# Substitutions in a nanobody against an endoribonuclease L-PSP/chorismate mutase-like protein

The target was an endoribonuclease L-PSP/chorismate mutase-like domain-containing protein from Hyphomicrobiales.

Target sequence, possibly a single domain: MNKFNLPDPVPANGNYTPYHIDGNLIYISGQLPIRDGKLVTTAGDNSFVEIAQLQMEIVTLNILSHVMSAVDGDKNRIKSCVKLTAYLVPPEGFFEHALISNIGSDMINDFLKPPQNHTRTTIGIKSLPLGSLVEADAIFKITE

Starting nanobody, numbered sequentially rather than by an antibody scheme: EVQLVESGGGLVQAGGSLRLSCVASGIDSDTQYMAWYRQPPGNERDWVATIGISFISYADSVKGRFTVSRDNAKNTLYLQMNSLEPEDTATYYCWDFFRQIWGQGTLVTVSS

Predicted structure:
Amino acid sequence: MNKFNLPDPVPANGNYTPYHIDGNLIYISGQLPIRDGKLVTTAGDNSFVEIAQLQMEIVTLNILSHVMSAVDGDKNRIKSCVKLTAYLVPPEGFFEHALISNIGSDMINDFLKPPQNHTRTTIGIKSLPLGSLVEADAIFKITE
Amino acid sequence: EVQLVESGGGLVQAGGSLRLSCVASGIDSDTQYMAWYRQPPGNERDWVATIGISFISYADSVKGRFTVSRDNAKNTLYLQMNSLEPEDTATYYCWDFFRQIWGQGTLVTVSS
Repeated sequence: MNKFNLPDPVPANGNYTPYHIDGNLIYISGQLPIRDGKLVTTAGDNSFVEIAQLQMEIVTLNILSHVMSAVDGDKNRIKSCVKLTAYLVPPEGFFEHALISNIGSDMINDFLKPPQNHTRTTIGIKSLPLGSLVEADAIFKITE
Repeated sequence: EVQLVESGGGLVQAGGSLRLSCVASGIDSDTQYMAWYRQPPGNERDWVATIGISFISYADSVKGRFTVSRDNAKNTLYLQMNSLEPEDTATYYCWDFFRQIWGQGTLVTVSS
């Protein structure tokens, strides 16, 4: 039993698909921290970490919703996460990128309850759409 | 429509405790991302705590003294405030991240 409710899958915003299945791999397009068509953010003057932790969680929910859609709701078909890539827009002098991406890794591991190993890249970038501070994509392995 | 209503504020002595509630009225029982903010007299709103699905975070000024929790069956967010200090005096608001709405606020006054 997963401990979180997955949102409806967020549709692609452009000329591409939210996921693509090739053999036993699902490639998930970059997800933004969007719910109901709106960027999820804090109401006030929060630090980067406070905003990015929230946004990383929302992004991960959006990734997992697409994975579930790709397997037609059959969670047993999902074998593992192969790769998580996180893109952050940190302030100057911030170098604790793993603090943010660990949230995504922990959620994925909790969702896929046999112990999981996935590879990961977390990088800082100049900007993301809508002024988002976090985006992520992922690759999952499934049964056919 | 969804509305947020805070309650439980009042006057308390320094070192005391209070428990605030934020009730979400309306249809949506799945509000999963909520926060507490506070506005000290004559100042701007400051972030206090956020509760999500897999994490809870606190402002440094309240960490170890305040605990946020949620009862989804009652659509209620709680803030347990212990070891209160005069600097905690403020109007406390809850915030719904998805709907981007505020409650009306509840006043907490901590006397020395």

Every structure here, and every verdict on whether binding rose, fell or held steady, came from computation rather than measurement.

## p.Phe98Leu

When p.Phe98Leu was modeled, the complex with the target was about as stable as before. In the binder's CDR3, Phe98 had rested against target Arg35, Val40 and Ile58, whereas the smaller leucine reached only Arg35. The two lost hydrophobic contacts apparently contributed little. The starting design remained the parent sequence.

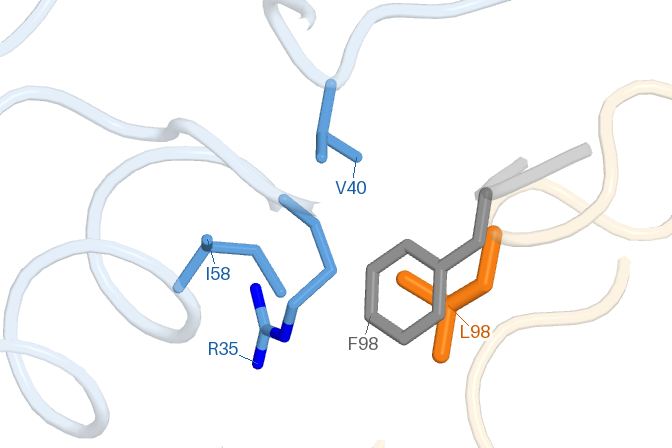
The p.Phe98Leu site, with the old side chain in gray, the new one in orange, and target Arg35, Val40 and Ile58 in blue. These views use one predicted model apiece and draw its polar contacts as dashes; the text follows the consensus of the predictions, so the two can differ.

## p.Ser57Asp

The p.Ser57Asp variant, built from the parent sequence, was predicted to be a far weaker binder. Ser57 in CDR2 had only grazed target Gln53, yet with aspartate the nanobody could not be placed reliably. So slight a contact does not explain the loss, although repulsion from nearby target Glu50 is plausible. Serine was retained.

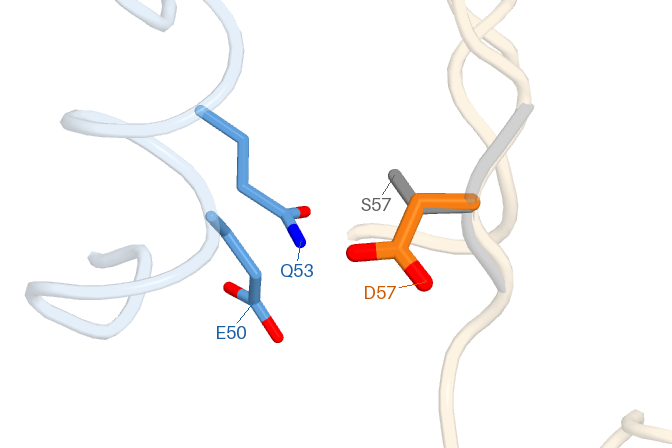
The p.Ser57Asp variant laid onto the parent's pose, beside target Glu50 and Gln53.

## p.Tyr33Phe

Once p.Tyr33Phe was introduced, the predicted interaction strengthened. Tyr33 in CDR1 had lain against target Leu54, Glu57, Ile58 and Leu61 and hydrogen-bonded to Glu57. Phenylalanine gave up that bond but kept all of those neighbors. Next door, binder Gln32 gained contact with target Asn5, including a hydrogen bond to its backbone.

This helical patch is largely hydrophobic, so the cost of stripping water from the tyrosine hydroxyl may have outweighed its hydrogen bond. The new Gln32 contacts could also have helped. The variant became the parent sequence.

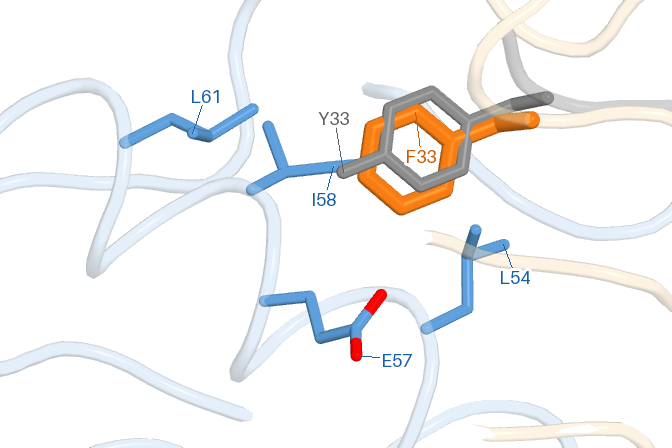
The p.Tyr33Phe site with target Leu54, Glu57, Ile58 and Leu61.

## p.Ile53Gly

Variant p.Ile53Gly gave a large loss of predicted affinity. Ile53 in CDR2 had nestled against target Phe4 and Leu61 while its backbone hydrogen-bonded to Glu57. With glycine, no dependable binding arrangement emerged. Removing the side chain probably emptied a hydrophobic site and may have loosened the loop, so isoleucine stayed.

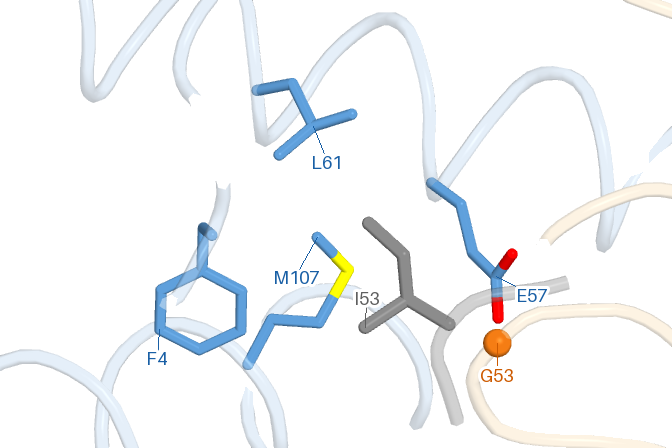
The p.Ile53Gly site with target Phe4, Glu57, Leu61 and Met107.

## p.Ser57Asp on the Phe33 background

When p.Ser57Asp was modeled in the parent sequence carrying Phe33, the complex was severely destabilized. As before, binder Ser57 had merely brushed target Gln53, and aspartate left the nanobody's position uncertain. The repeat was consistent with a negative charge being unwelcome near target Glu50, and the substitution was dropped.

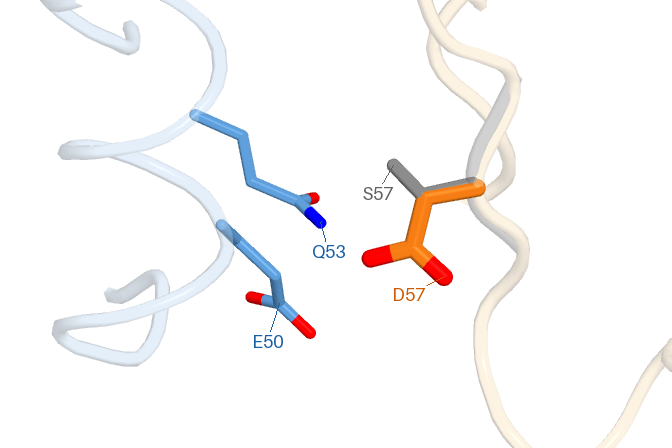
The p.Ser57Asp variant overlaid on the pose of the Phe33 parent, with target Glu50 and Gln53.

## p.Phe55Tyr

Built from the same parent sequence, the p.Phe55Tyr variant was the weaker binder in the prediction. Phe55 in CDR2 had covered target Gln53, Leu54 and Glu57, whereas tyrosine leaned on Ile103 instead. The added hydroxyl may have been hard to accommodate in the original position, pushing the ring away from those partners. Phenylalanine was kept.

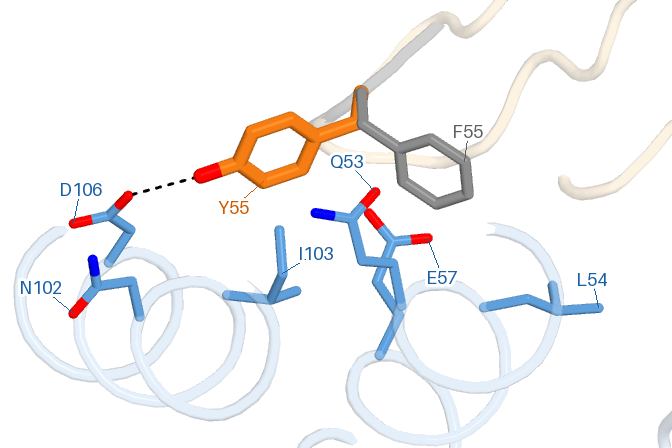
The p.Phe55Tyr site with target Gln53, Leu54, Glu57 and Ile103.

## p.Gly52Lys

With p.Gly52Lys in place, the computed interaction weakened sharply. Gly52 in CDR2 had been just within reach of target Glu57, and the lysine variant had no well-defined placement. A positive charge looks attractive next to a glutamate, but there was probably no room for a long side chain, or the loop needed glycine's backbone freedom. The parent sequence was unchanged.

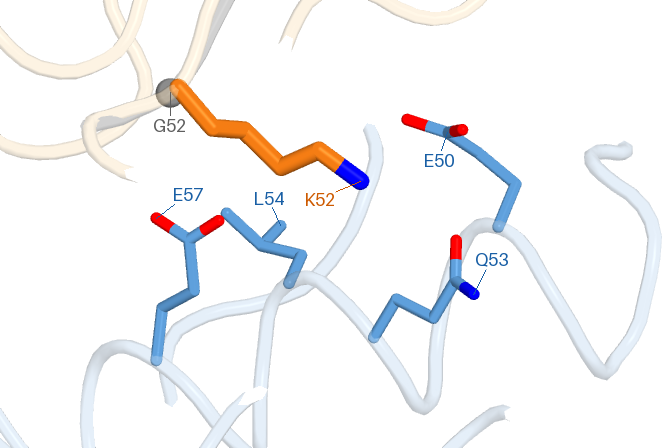
The p.Gly52Lys site with target Glu50, Gln53, Leu54 and Glu57.

## p.Phe98Val

Variant p.Phe98Val came out at roughly equal predicted affinity. Like leucine, valine kept target Arg35 and lost Val40 and Ile58. Elsewhere, binder Thr50 gained contact and a hydrogen bond with target Glu50, while binder Gln32 let go of target Asn5 and binder Tyr37 lost its bond to the target Ala43 backbone.

Those changes may have offset one another, but position 98 again appeared not to need a ring. The substitution was not carried forward.

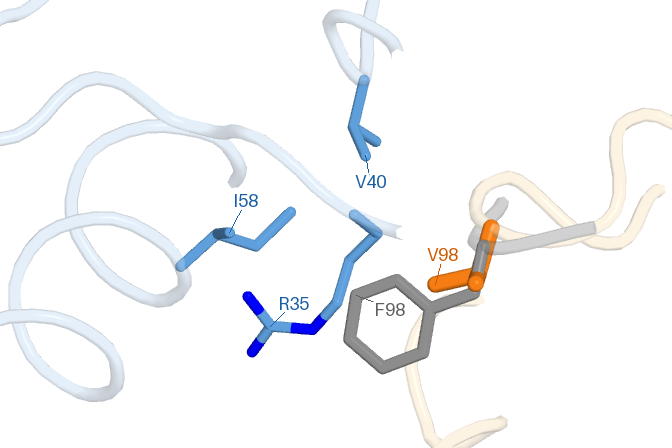
The p.Phe98Val site with target Arg35, Val40 and Ile58.

## p.Phe55Asp

Modeling p.Phe55Asp greatly destabilized the complex. The binder's ring had spanned target Gln53, Leu54 and Glu57, and with aspartate no trustworthy docking geometry remained. The substitution both removed hydrophobic surface and brought a carboxylate toward Glu57, either of which could have hurt. It was discarded.

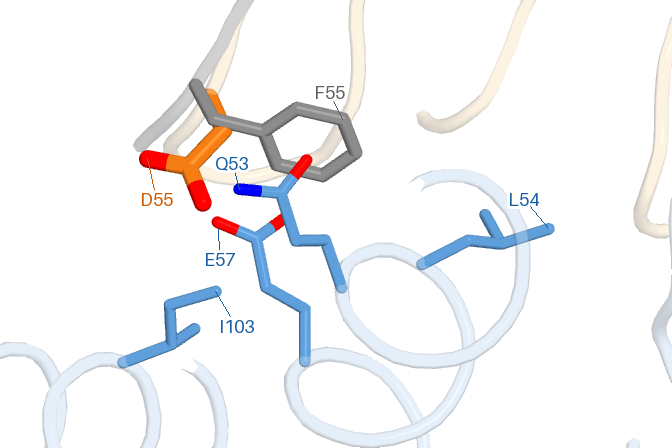
The p.Phe55Asp variant laid onto the parent's pose, with target Gln53, Leu54, Glu57 and Ile103.

## p.Phe55Trp

The p.Phe55Trp variant was predicted to bind far more weakly than the parent sequence. Where binder Phe55 had fitted against target Gln53, Leu54 and Glu57, tryptophan yielded no convincing fit, perhaps because the indole was too bulky. Together with tyrosine and aspartate, this suggested a site sensitive to both size and polarity. Phe55 remained.

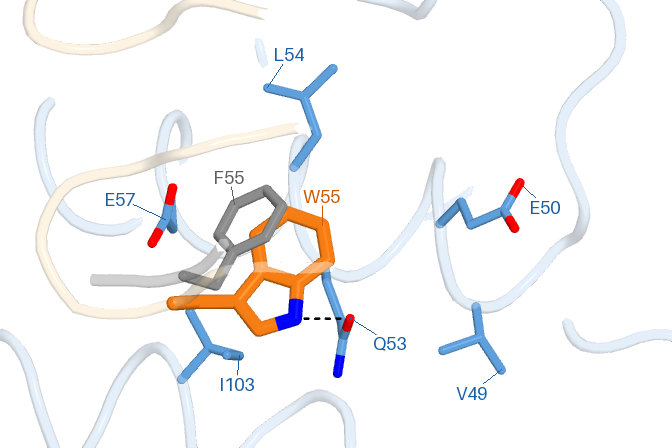
The p.Phe55Trp site with target Val49, Glu50, Gln53, Leu54, Glu57 and Ile103.

## p.Phe97Tyr

Once p.Phe97Tyr was introduced, the modeled interaction grew stronger. At this CDR3 position, both rings sat against target Thr41, Thr42 and Leu54, so the contacts did not explain the gain. A hydroxyl may simply have suited the partly polar surroundings. The variant, now carrying Phe33 and Tyr97, became the parent sequence.

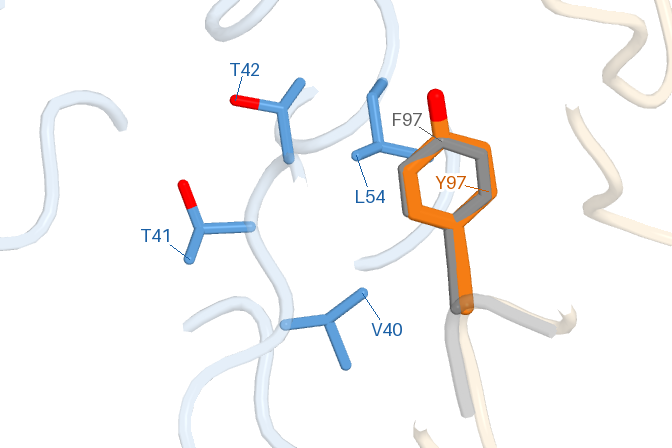
The p.Phe97Tyr site with target Val40, Thr41, Thr42 and Leu54.

## p.Gln32Asp

Variant p.Gln32Asp brought a loss of predicted affinity. Gln32 in CDR1 had lain against target Asn5 and hydrogen-bonded to its backbone, whereas aspartate scarcely reached that residue. Aspartate is shorter and lacks glutamine's amide donor, which probably cost it the bond. Glutamine was retained.

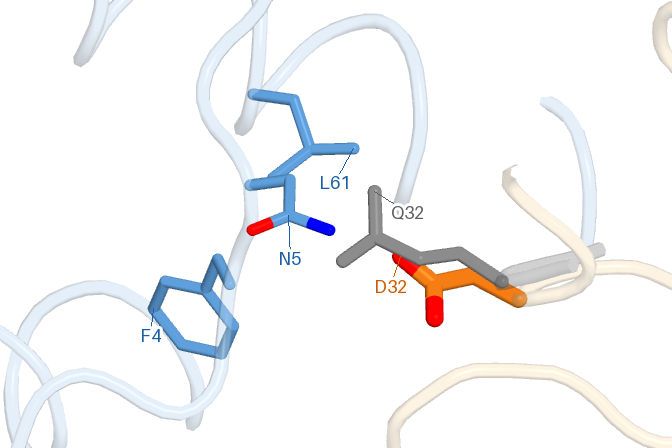
The p.Gln32Asp site with target Phe4, Asn5 and Leu61.

## p.Phe98Tyr

When p.Phe98Tyr was modeled, the stability of the complex was essentially unaffected. The binder's tyrosine met target Arg35, Val40 and Ile58 just as phenylalanine had, and the hydroxyl found no new partner. This added to the picture of a tolerant position, and the parent sequence kept Phe98.

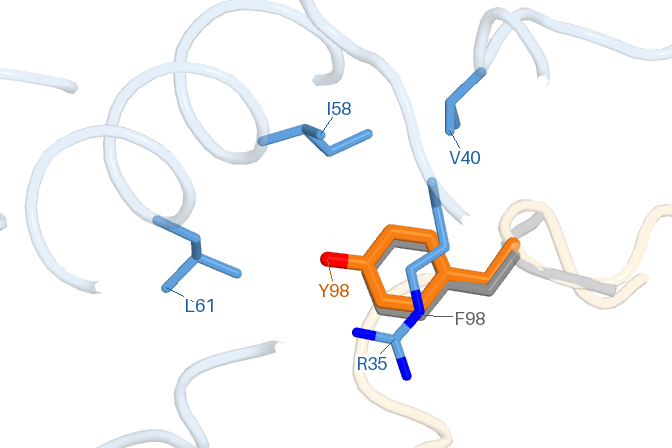
The p.Phe98Tyr site with target Arg35, Val40, Ile58 and Leu61.

## p.Tyr97Arg

The p.Tyr97Arg variant, built from the parent sequence, was predicted to be the stronger binder. Arginine traded the ring's contacts with target Thr41, Thr42 and Leu54 for a salt bridge to Glu57, and the nanobody settled into a different position.

Binder Gln32 left target Asn5 and hydrogen-bonded to the backbone of Lys3. Framework Tyr37 gained a hydrogen bond to target Glu50, binder Ile53 picked up target Met107, and binder Phe33 lost touch with target Leu61. Arginine's reach and positive charge plausibly suited this acidic helix, although the salt bridge could not be separated from the accompanying rearrangement. The variant, with Phe33 and Arg97, became the parent sequence.

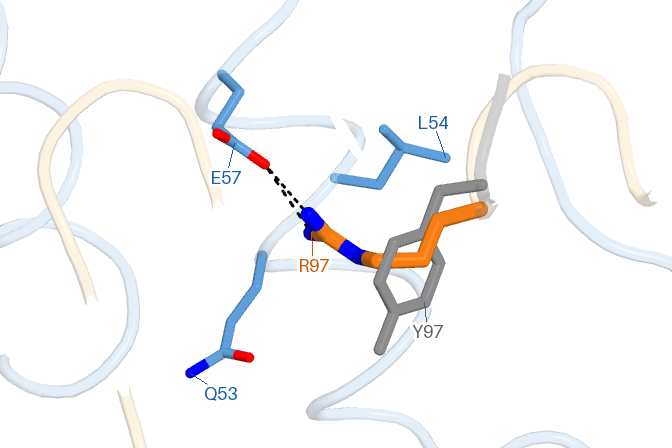
The p.Tyr97Arg site with the old binder laid onto the new pose, showing target Gln53, Leu54 and Glu57.

## p.Ser54Lys

After p.Ser54Lys was introduced, the predicted interaction became much weaker. Ser54 in CDR2 had bonded to target Glu57 in the starting design, but by now it sat against Asp106 and Met107 and hydrogen-bonded to Asp110. Lysine left the complex without a reliable arrangement despite those acidic neighbors, which suggested that a snug fit mattered more than charge. Serine stayed.

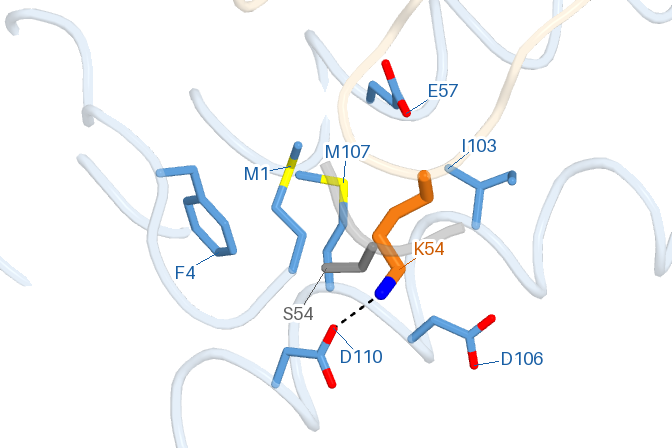
The p.Ser54Lys site with target Glu57, Ile103, Asp106, Met107 and Asp110.

## p.Ile53Trp

Variant p.Ile53Trp produced a large drop in predicted affinity. Tryptophan preserved the backbone hydrogen bond to target Glu57 and the contacts with Leu61 and Met107, but lost Phe4 and the backbone bond to Lys3. Binder Gln32 also lost its bond to target Lys3, and binder Ser54 parted from target Asp106 and Asp110.

New contacts from binder Phe33 to target Leu61 and from binder Arg97 to target Leu54 did not compensate. The large ring probably pried this part of the interface open, and the substitution was rejected.

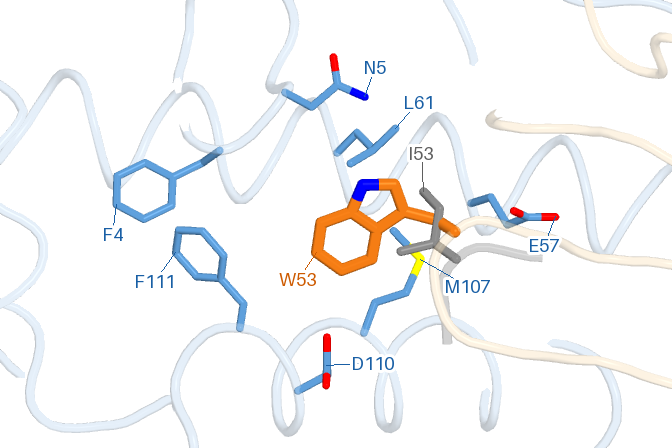
The p.Ile53Trp site with target Phe4, Glu57, Leu61, Met107 and Asp110.

## The final design: p.Tyr33Phe and p.Phe97Arg

The best design overall carried p.Tyr33Phe and p.Phe97Arg, the latter reached by way of tyrosine. It was predicted to bind far better than the starting nanobody, and its interface was modeled with confidence.

Final sequence: EVQLVESGGGLVQAGGSLRLSCVASGIDSDTQFMAWYRQPPGNERDWVATIGISFISYADSVKGRFTVSRDNAKNTLYLQMNSLEPEDTATYYCWDRFRQIWGQGTLVTVSS

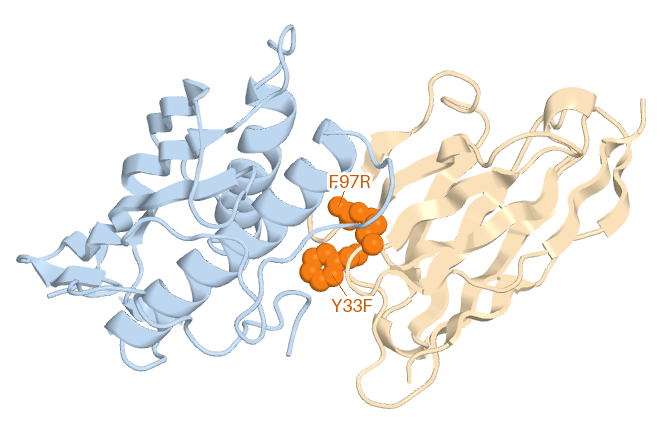
The whole final complex, with the target in pale blue, the binder in pale orange, and the substituted Phe33 and Arg97 side chains as orange spheres.

## What this target wants from a binder

The predictions favored well-fitted hydrophobic side chains along the target helix from Gln53 to Leu61. That meant phenylalanine at binder positions 33 and 55, and isoleucine at 53, which also reached target Phe4 and Met107. Tyrosine was inferior at both phenylalanine sites, and neither glycine nor tryptophan could stand in for Ile53.

Around that core, the predictions favored polar groups of suitable length: binder Arg97 pairing with target Glu57, binder Gln32 reaching the target's N-terminal backbone, and the small binder Ser54 bonding to target Asp110. Binder Tyr37 and Gln100 added hydrogen bonds but were never varied, so their importance was untested. Position 98 was permissive, with leucine, valine and tyrosine each about equal to phenylalanine.

The substitutions to avoid, according to the models, also included aspartate at binder positions 32, 55 and 57, tryptophan at 55, and lysine in place of Gly52 or Ser54. Although the target surface was acidic, positive charge helped only at position 97 among those tried, where the side chain apparently had room to reach its partner.